Researcher: The target is a DUF721 domain-containing protein from a Marinimicrobia bacterium, and the binder is a nanobody.

Target sequence: MRSLKQALNDFIGRADIDKPIAQGSALLMWDEIVGPKVRKNTEATAIESGVLIVRSTNAVWRQELQLKKRKIIEKLNKKIGNEIVKDIRFL

Starting nanobody: QVQLVESGGGLVQAGGSLRLSCAASRYISDNSLWAWFRRAPGKEREFVAAIDVRDGSTYYADSVKGRFTISRDHAKNTVSLQMNSLRPEDTAVYYCAIFEYDRTPSSATIRLYWGQGTRVTVSA

The predicted pose of the binder on its target:
């Protein structure tokens, strides 16, 4: 009966933020969108008003992912079903 | 930042029980969802259970409903997962996670914190 989507909806719906389920879902979908190699070297840690914050283990991965940022954003938003992720900040 | 530390994992025979615990390094605000996820070998991470810190509402994946119970101890700043009637399919690394909502007049942020995980093995 109760799912993760329902838990996030109930939790975030109280917070009166724009499209709260979709923003919470973006944090979990990072791992699904990027390949295994990227997944092992990164972590999506926060989303702030549409900006997804991703920590990486080294500068080489950070530089590579910066080049692919637009495609990653497109894939994330397509999977979410809304234009939720506006940018990605790599740490 | 918050550090999450899981404990209670181990080896148990099918039909047995385990209780997992997760301690947070600081107070967890009422605007938080405390959750358990698991990852079985070769599979994607899946949701197990969650508890809303503000009102105590609980949520469960269909695969564990009726067998697992999530509860929170406010005084000890911990969340627990009581796992009964364990099956070999429950074998996984179990991760504690917290979604924390933080709003200022100028921004709204959802943060996600993960623990390191505790291994649960259920033998036939």
């Amino acid at each position: 009966m109760r799912s993760l989507k329902q838990a996030l909806n109930d939790f975030i719906g109280r917070a009166d933020i724009d499209k709260p389920i979709a923003q919470g879902s973006a944090l979990l979908m990072w791992d699904e969108i990027v390949g295994p190699k990227v997944r092992k070297n990164t972590e999506a840690t926060a989303i702030e008003s549409g900006v997804l914050i991703v920590r990486s283990t080294n500068a080489v991965w950070r530089q590579e992912l910066q080049l692919k940022k637009r495609k990653i954003i497109e894939k994330l938003n397509k999977k979410i079903g809304n234009e939720i992720v506006k940018d990605i900040r790599f740490l | 930042q918050v550090q999450l530390v899981e404990s209670g994992g181990g080896l148990v025979q099918a039909g047995g029980s385990l209780r997992l615990s997760c301690a947070a390094s600081r107070y967890i605000s009422d605007n938080s969802l405390w959750a358990w996820f698991r990852r079985a070998p070769g599979k994607e991470r899946e949701f197990v259970a969650a508890i809303d810190v503000r009102d105590g509402s609980t949520y469960y994946a269909d695969s564990v409903k009726g067998r697992f119970t999530i509860s929170r101890d406010h005084a000890k700043n911990t969340v627990s997962l009581q796992m009964n009637s364990l099956r070999p399919e429950d074998t996984a690394v179990y991760y504690c996670a917290i979604f924390e909502y933080d709003r200022t007049p100028s921004s709204a942020t959802i943060r996600l914190y993960w623990g390191q995980g505790t291994r649960v093995t259920v033998s036939a």

Where do they meet?

Modeller: At a largely hydrophobic helical surface and a neighbouring strand. All structures and outcomes here are computed, not measured. Numbering is sequential along each chain, without an antibody scheme.

Binder L33 and F99 lie against target F11, while framework residues F37, F47 and W114 together cover target L4 and L28. The binder's CDR3 loop pairs with the target strand through backbone hydrogen bonds. Each variant is compared with the reference, the best design so far.

Researcher: Can I order R103→F/I110→Y, both in CDR3, without worrying about losing binding?

Modeller: No, predicted binding drops. In the reference, R103 hydrogen-bonds to target D16's backbone, and I110 nestles among target I12, I17 and L27. The variant cannot be placed reliably. Tyrosine may crowd that patch, but either mutation could be responsible.

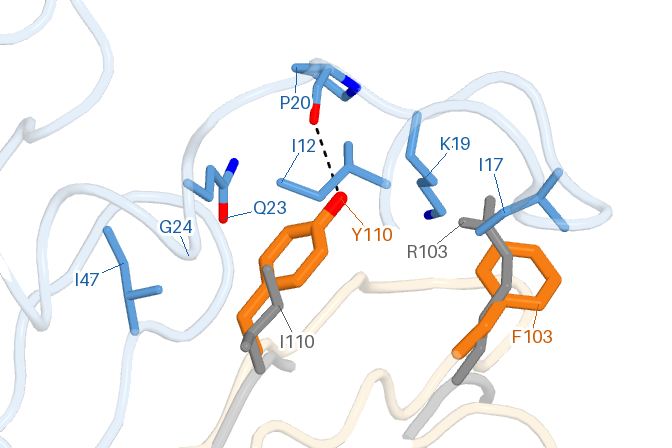
R103→F/I110→Y near target I12, I17 and I47, with old side chains gray, new ones orange and target residues blue. Only one of the repeated predictions is pictured each time, with dashes for its possible hydrogen bonds; the text counts only contacts that most of the models share.

Researcher: Does Y101→F/L112→W, also in CDR3, weaken the interaction?

Modeller: Yes, the modelled interaction weakens greatly, leaving no dependable arrangement. Y101 originally touches target F11, A15 and I17, while L112 rests on target L27 and pairs with T45's backbone. Bulky tryptophan might disrupt that pairing, though this variant cannot separate the mutations.

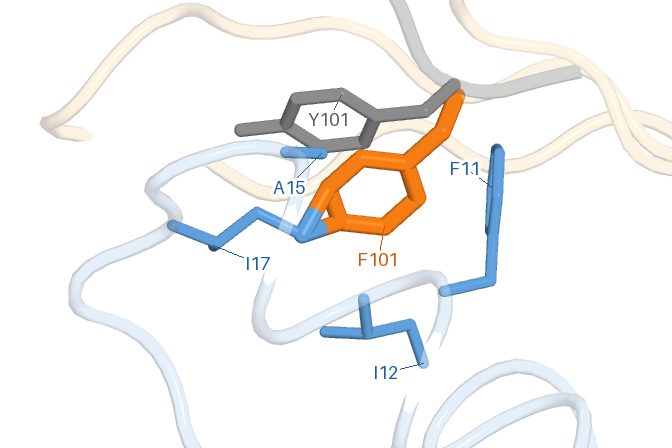
Y101→F beside target F11, I12, A15 and I17.

Researcher: Is it true that A108→S in CDR3 leaves binding unaffected?

Modeller: Yes, predicted binding is essentially unaffected. Serine gives up alanine's contact with target I17 but adds hydrogen bonding to target S49. Binder R103 also loses its bond to target D16.

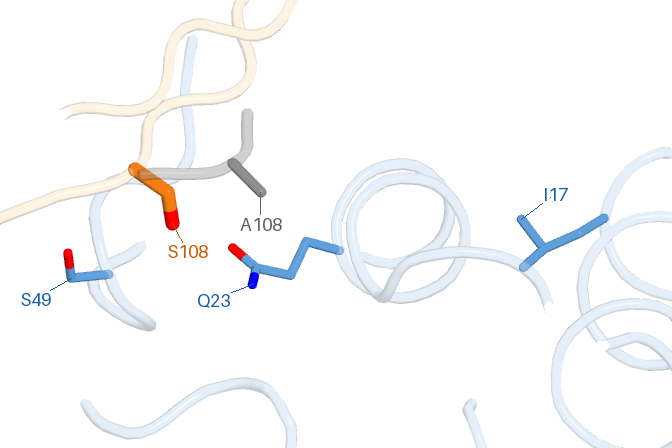
A108→S with target I17, Q23 and S49.

Researcher: Can I order Y101→F alone without losing binding?

Modeller: Yes, binding is expected to hold steady. The ring still meets target F11, A15 and I17, so the lost hydrogen bond to A15's backbone seems dispensable. That points to L112→W in the earlier pair.

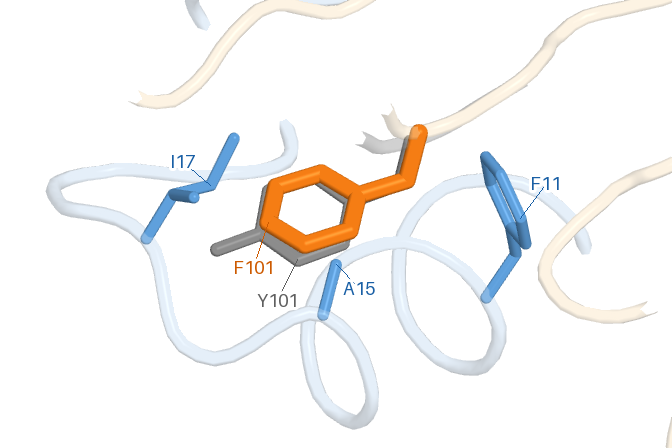
Y101→F among target F11, A15 and I17.

Researcher: Does I110→F/R111→I in CDR3 weaken the interaction?

Modeller: Yes, it is predicted to weaken sharply, with no trustworthy placement. R111 only grazes target T45 and A46, whereas I110 sits in the hydrophobic patch and pairs with target I47's backbone. An aromatic ring may fit poorly there, though neither mutation is isolated.

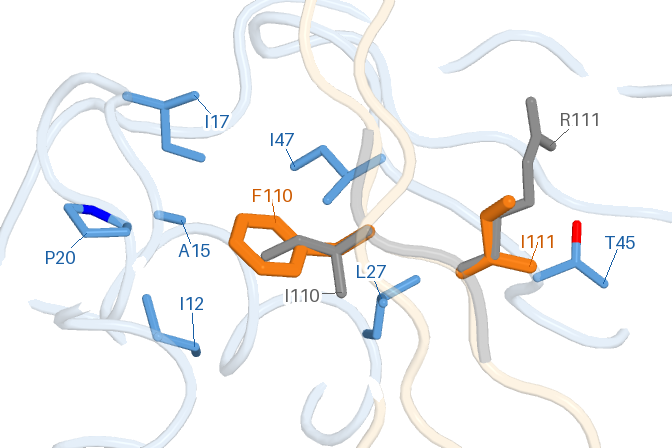
I110→F/R111→I near target I12, L27, T45 and I47.

Researcher: Would A50→I in CDR2 leave binding unaffected?

Modeller: Yes, computed binding is about the same. The larger side chain merely brushes target L8 instead of A7. Elsewhere, binder L33 leaves target A7, and target R14 loses both its salt bridge with binder D52 and its like-charge encounter with binder R54.

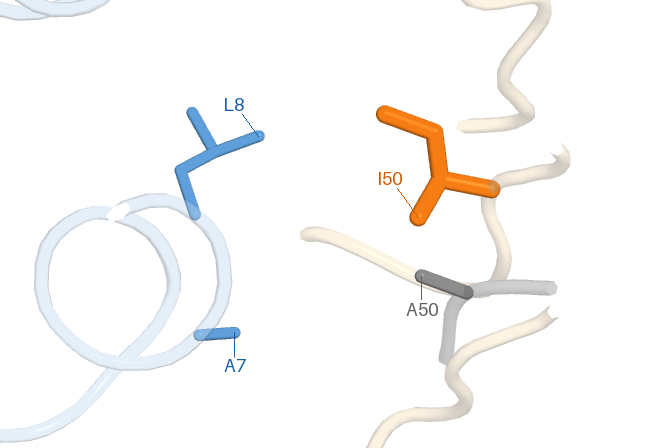
A50→I beside target A7 and L8.

Researcher: Can I order Y59→F/Y101→T, in CDR2 and CDR3, without sacrificing binding?

Modeller: Yes, predicted binding holds. Lacking the hydroxyl, F59 loses the hydrogen bond to target D10 and also leaves R2, but stays against Q6 and A7. T101 still reaches target F11, A15 and I17, suggesting that no ring is needed there.

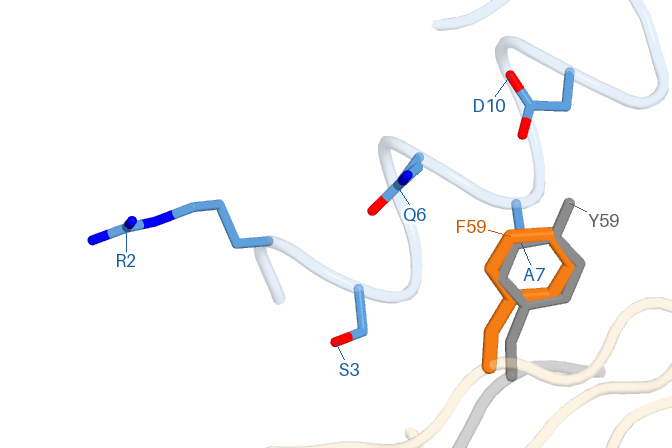
Y59→F with target R2, Q6, A7 and D10.

Researcher: Does R54→E in CDR2 weaken the interaction?

Modeller: No, the modelled interaction is essentially unaffected. A like-charge pairing with target R14 becomes a salt bridge. Water may blunt that attraction, or losses elsewhere, including binder Y101's bond to target A15, may offset it.

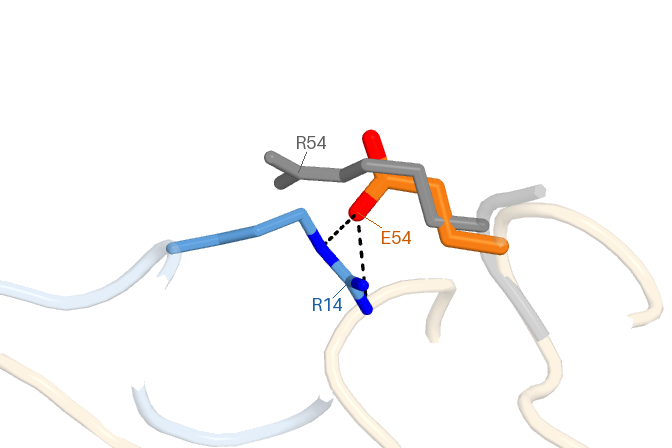
R54→E beside target R14.

Researcher: Is it true that L112→N leaves binding unaffected?

Modeller: No, predicted binding falls steeply, and no reliable complex emerges. Asparagine could in principle keep the backbone bond to target T45, but its polar amide probably cannot replace leucine's hydrophobic contact with target L27.

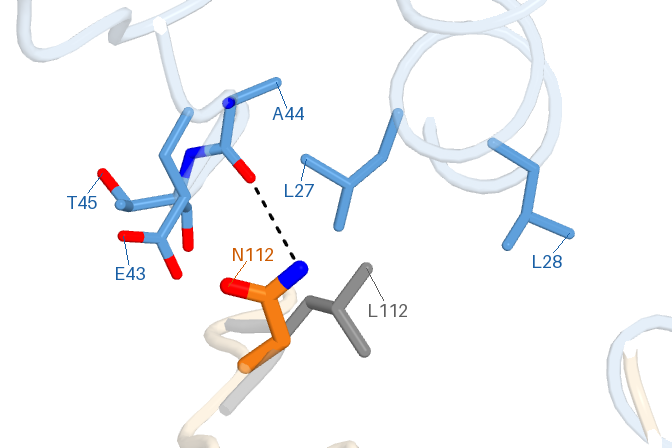
L112→N near target L27, L28 and T45.

Researcher: Can I order Y59→D/L112→W without losing binding?

Modeller: No, expected binding drops heavily, and the binder's position becomes uncertain. Both the ring against target Q6 and A7 and the leucine against target L27 are replaced. The earlier variants make tryptophan the likelier cause.

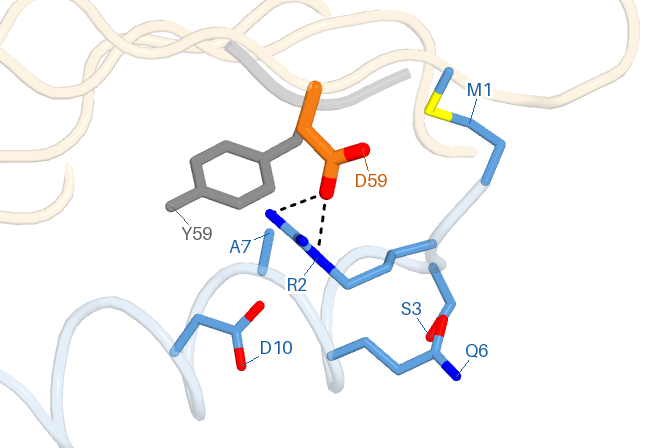
Y59→D near target M1, R2, Q6, A7 and D10.

Researcher: Does Y59→D alone weaken the interaction?

Modeller: No, it is essentially unchanged in the prediction. Aspartate retains only the contact with target A7, while binder Y60's backbone gains a hydrogen bond to target S3. This again implicates L112→W.

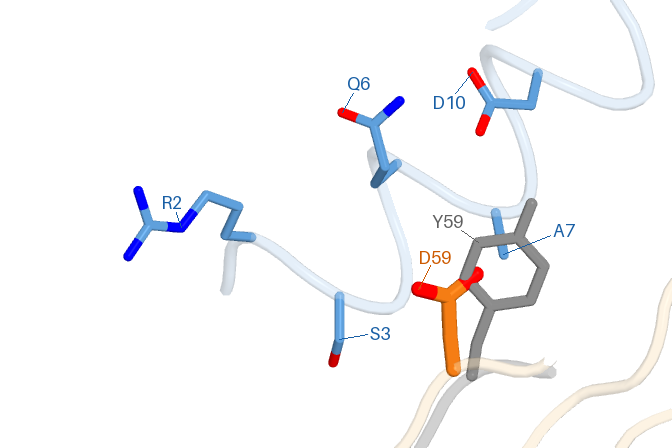
Y59→D with target S3, Q6, A7 and D10.

Researcher: Would L33→M in CDR1 leave binding unaffected?

Modeller: Yes, modelled binding stays level. Flexible, hydrophobic methionine keeps target A7 and F11 and also reaches L8. Elsewhere, binder K65 leaves target M1, and binder Y101 loses its hydrogen bond.

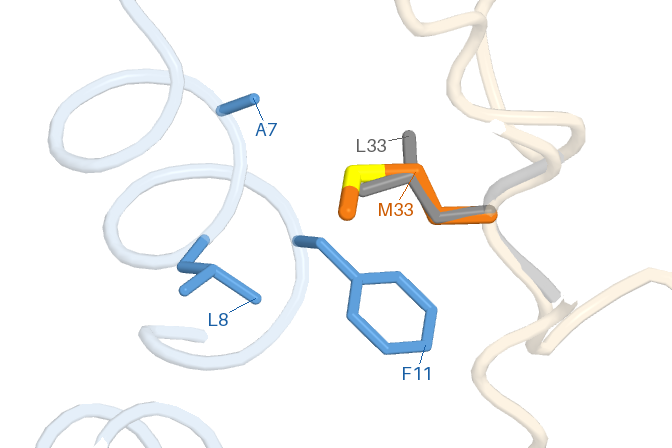
L33→M among target A7, L8 and F11.

Researcher: Can I order N31→L/S32→F in CDR1 without risking binding?

Modeller: No, binding is predicted to drop. Both original residues are small and polar and only skim target F11. The bulkier variant has no dependable placement, so contacts cannot explain the loss.

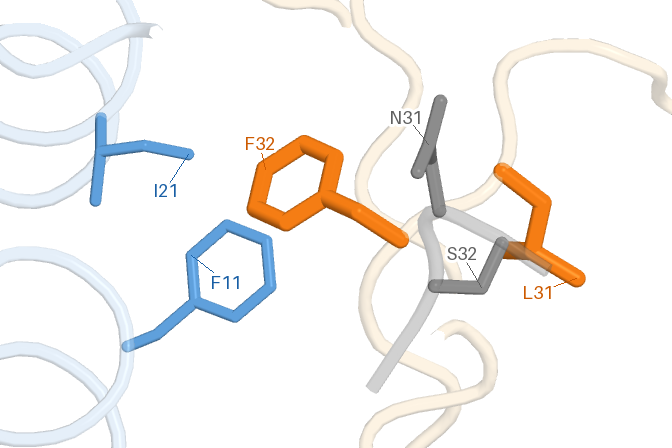
N31→L/S32→F near target F11 and I21.

Researcher: Does Y101→L/T109→I in CDR3 weaken the interaction?

Modeller: No, the predicted interaction tightens, and this becomes the reference. L101 keeps target F11 and A15 but loses I17 and the hydrogen bond. I109 lies against target E48, as threonine does. Binder I110 gains packing with target I47 and binder Y60 bonds to target S3, while binder E44's salt bridge to target R39 disappears. The loop may seat better, but neither mutation can take sole credit.

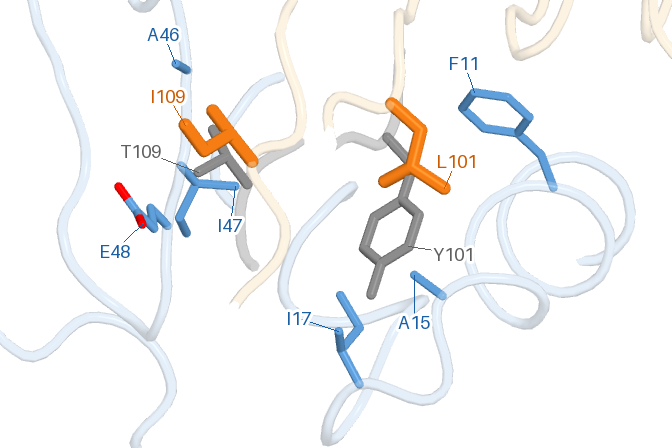
Y101→L/T109→I with target F11, A15, I47 and E48.

Researcher: Is it true that adding L33→V/Y59→A leaves binding unaffected?

Modeller: No, computed binding drops. Shorter V33 keeps target F11 but loses A7. A59 trades target Q6, A7 and D10 for R2 and S3, and binder Y60's bond to target S3 goes. Uncovering A7 may be costly, though the mutations' shares are unclear.

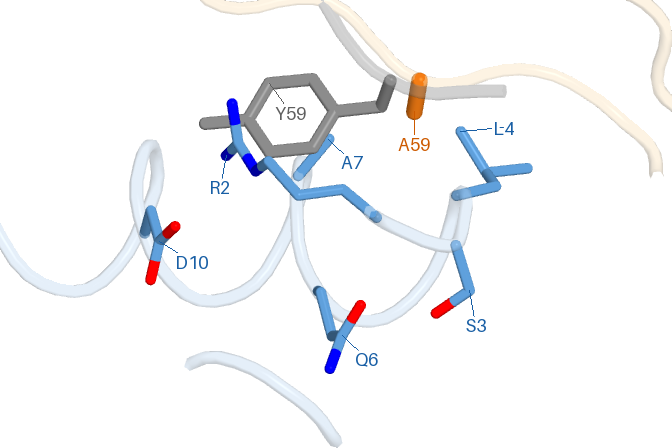
Y59→A near target R2, S3, Q6, A7 and D10.

Researcher: Can I order Y59→I without losing binding?

Modeller: No, predicted binding declines. Isoleucine touches target R2, S3 and A7 but loses Q6 and the D10 hydrogen bond, and binder Y60 again loses its bond. Since phenylalanine and aspartate are tolerated without the D10 bond, the branched shape or the changed reference may matter more.

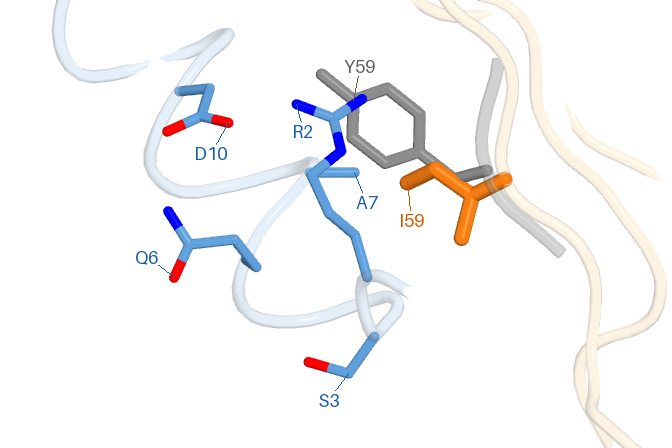
Y59→I beside target R2, S3, Q6, A7 and D10.

Researcher: Does I110→L weaken the interaction?

Modeller: No, the modelled interaction strengthens, so this mutation joins the reference. Leucine keeps target I12, L27 and I47, including the backbone pairing, and adds Q23. Binder L101 shifts from target F11 to I17. Moving the branch point without adding volume plausibly improves the fit.

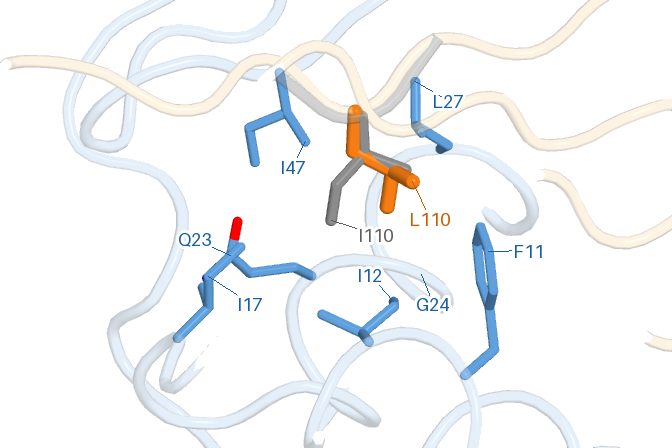
I110→L among target I12, Q23, L27 and I47.

Researcher: Would R111→Y leave binding unaffected?

Modeller: Yes, expected binding is essentially the same. Tyrosine settles against target A46, which arginine only brushes, but binder L101 and A108 lose target I17, perhaps cancelling the gain.

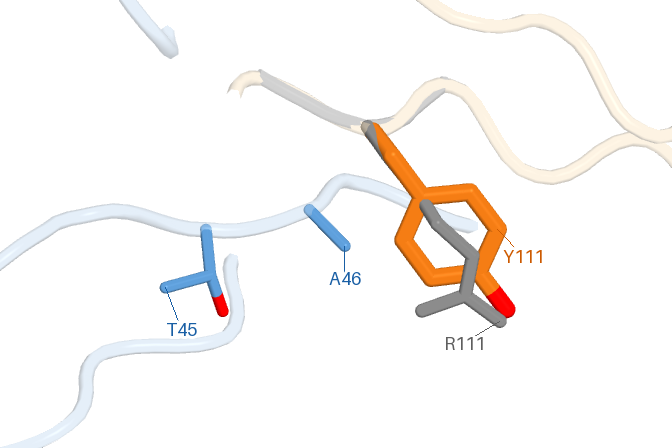
R111→Y beside target T45 and A46.

Researcher: Can I order P105→E in CDR3 without worrying about binding?

Modeller: Yes, binding is predicted to hold steady. Neither proline nor glutamate makes lasting contact with the target, which probably explains the tolerance.

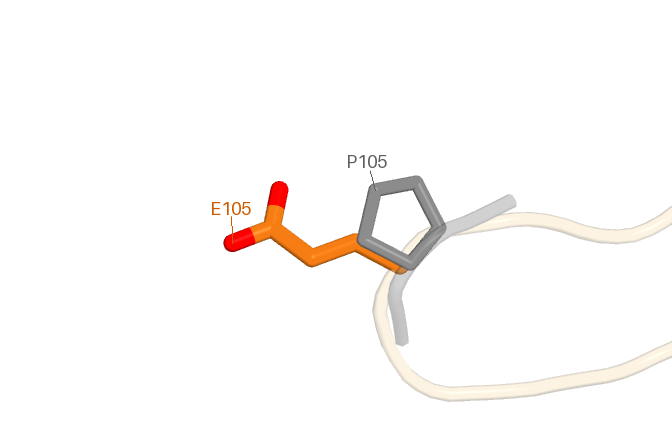
P105→E, with no target residue near enough to draw.

Researcher: Which design is best overall?

Modeller: The one carrying Y101→L/T109→I/I110→L. Its predicted binding is far better than the starting nanobody's, with moderate confidence in the interface.

Final sequence: QVQLVESGGGLVQAGGSLRLSCAASRYISDNSLWAWFRRAPGKEREFVAAIDVRDGSTYYADSVKGRFTISRDHAKNTVSLQMNSLRPEDTAVYYCAIFELDRTPSSAILRLYWGQGTRVTVSA

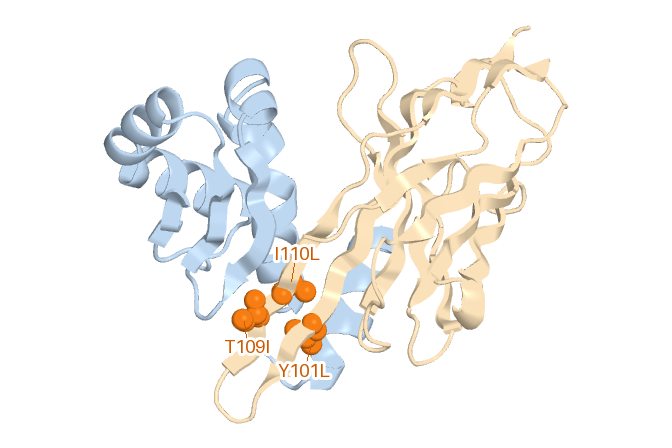
The final complex, with the target pale blue, the binder pale orange and the mutated side chains as orange spheres.

Researcher: What does this target want from a binder?

Modeller: The predictions favor medium-sized aliphatic side chains on a CDR3 whose backbone pairs with target T45 and I47. Leucine suits binder positions 110 and 112, both against target L27, and binder L101 and I109 are favored as a pair. Around them, binder L33 and the aromatics F37, F47, F99 and W114 cover the hydrophobic helical surface, though no variant probes those aromatics. Binder Y59 is worth keeping alongside the improved loop.

The predictions argue against asparagine or tryptophan at binder 112 and isoleucine at 59. Less certainly, because the mutations come in pairs, they disfavor aromatics at 110, added bulk at 31 and 32, and shrinking 33 and 59 together. A salt bridge to target R14 from binder position 54 brings no predicted gain, so hydrophobic fit along CDR3 deserves priority.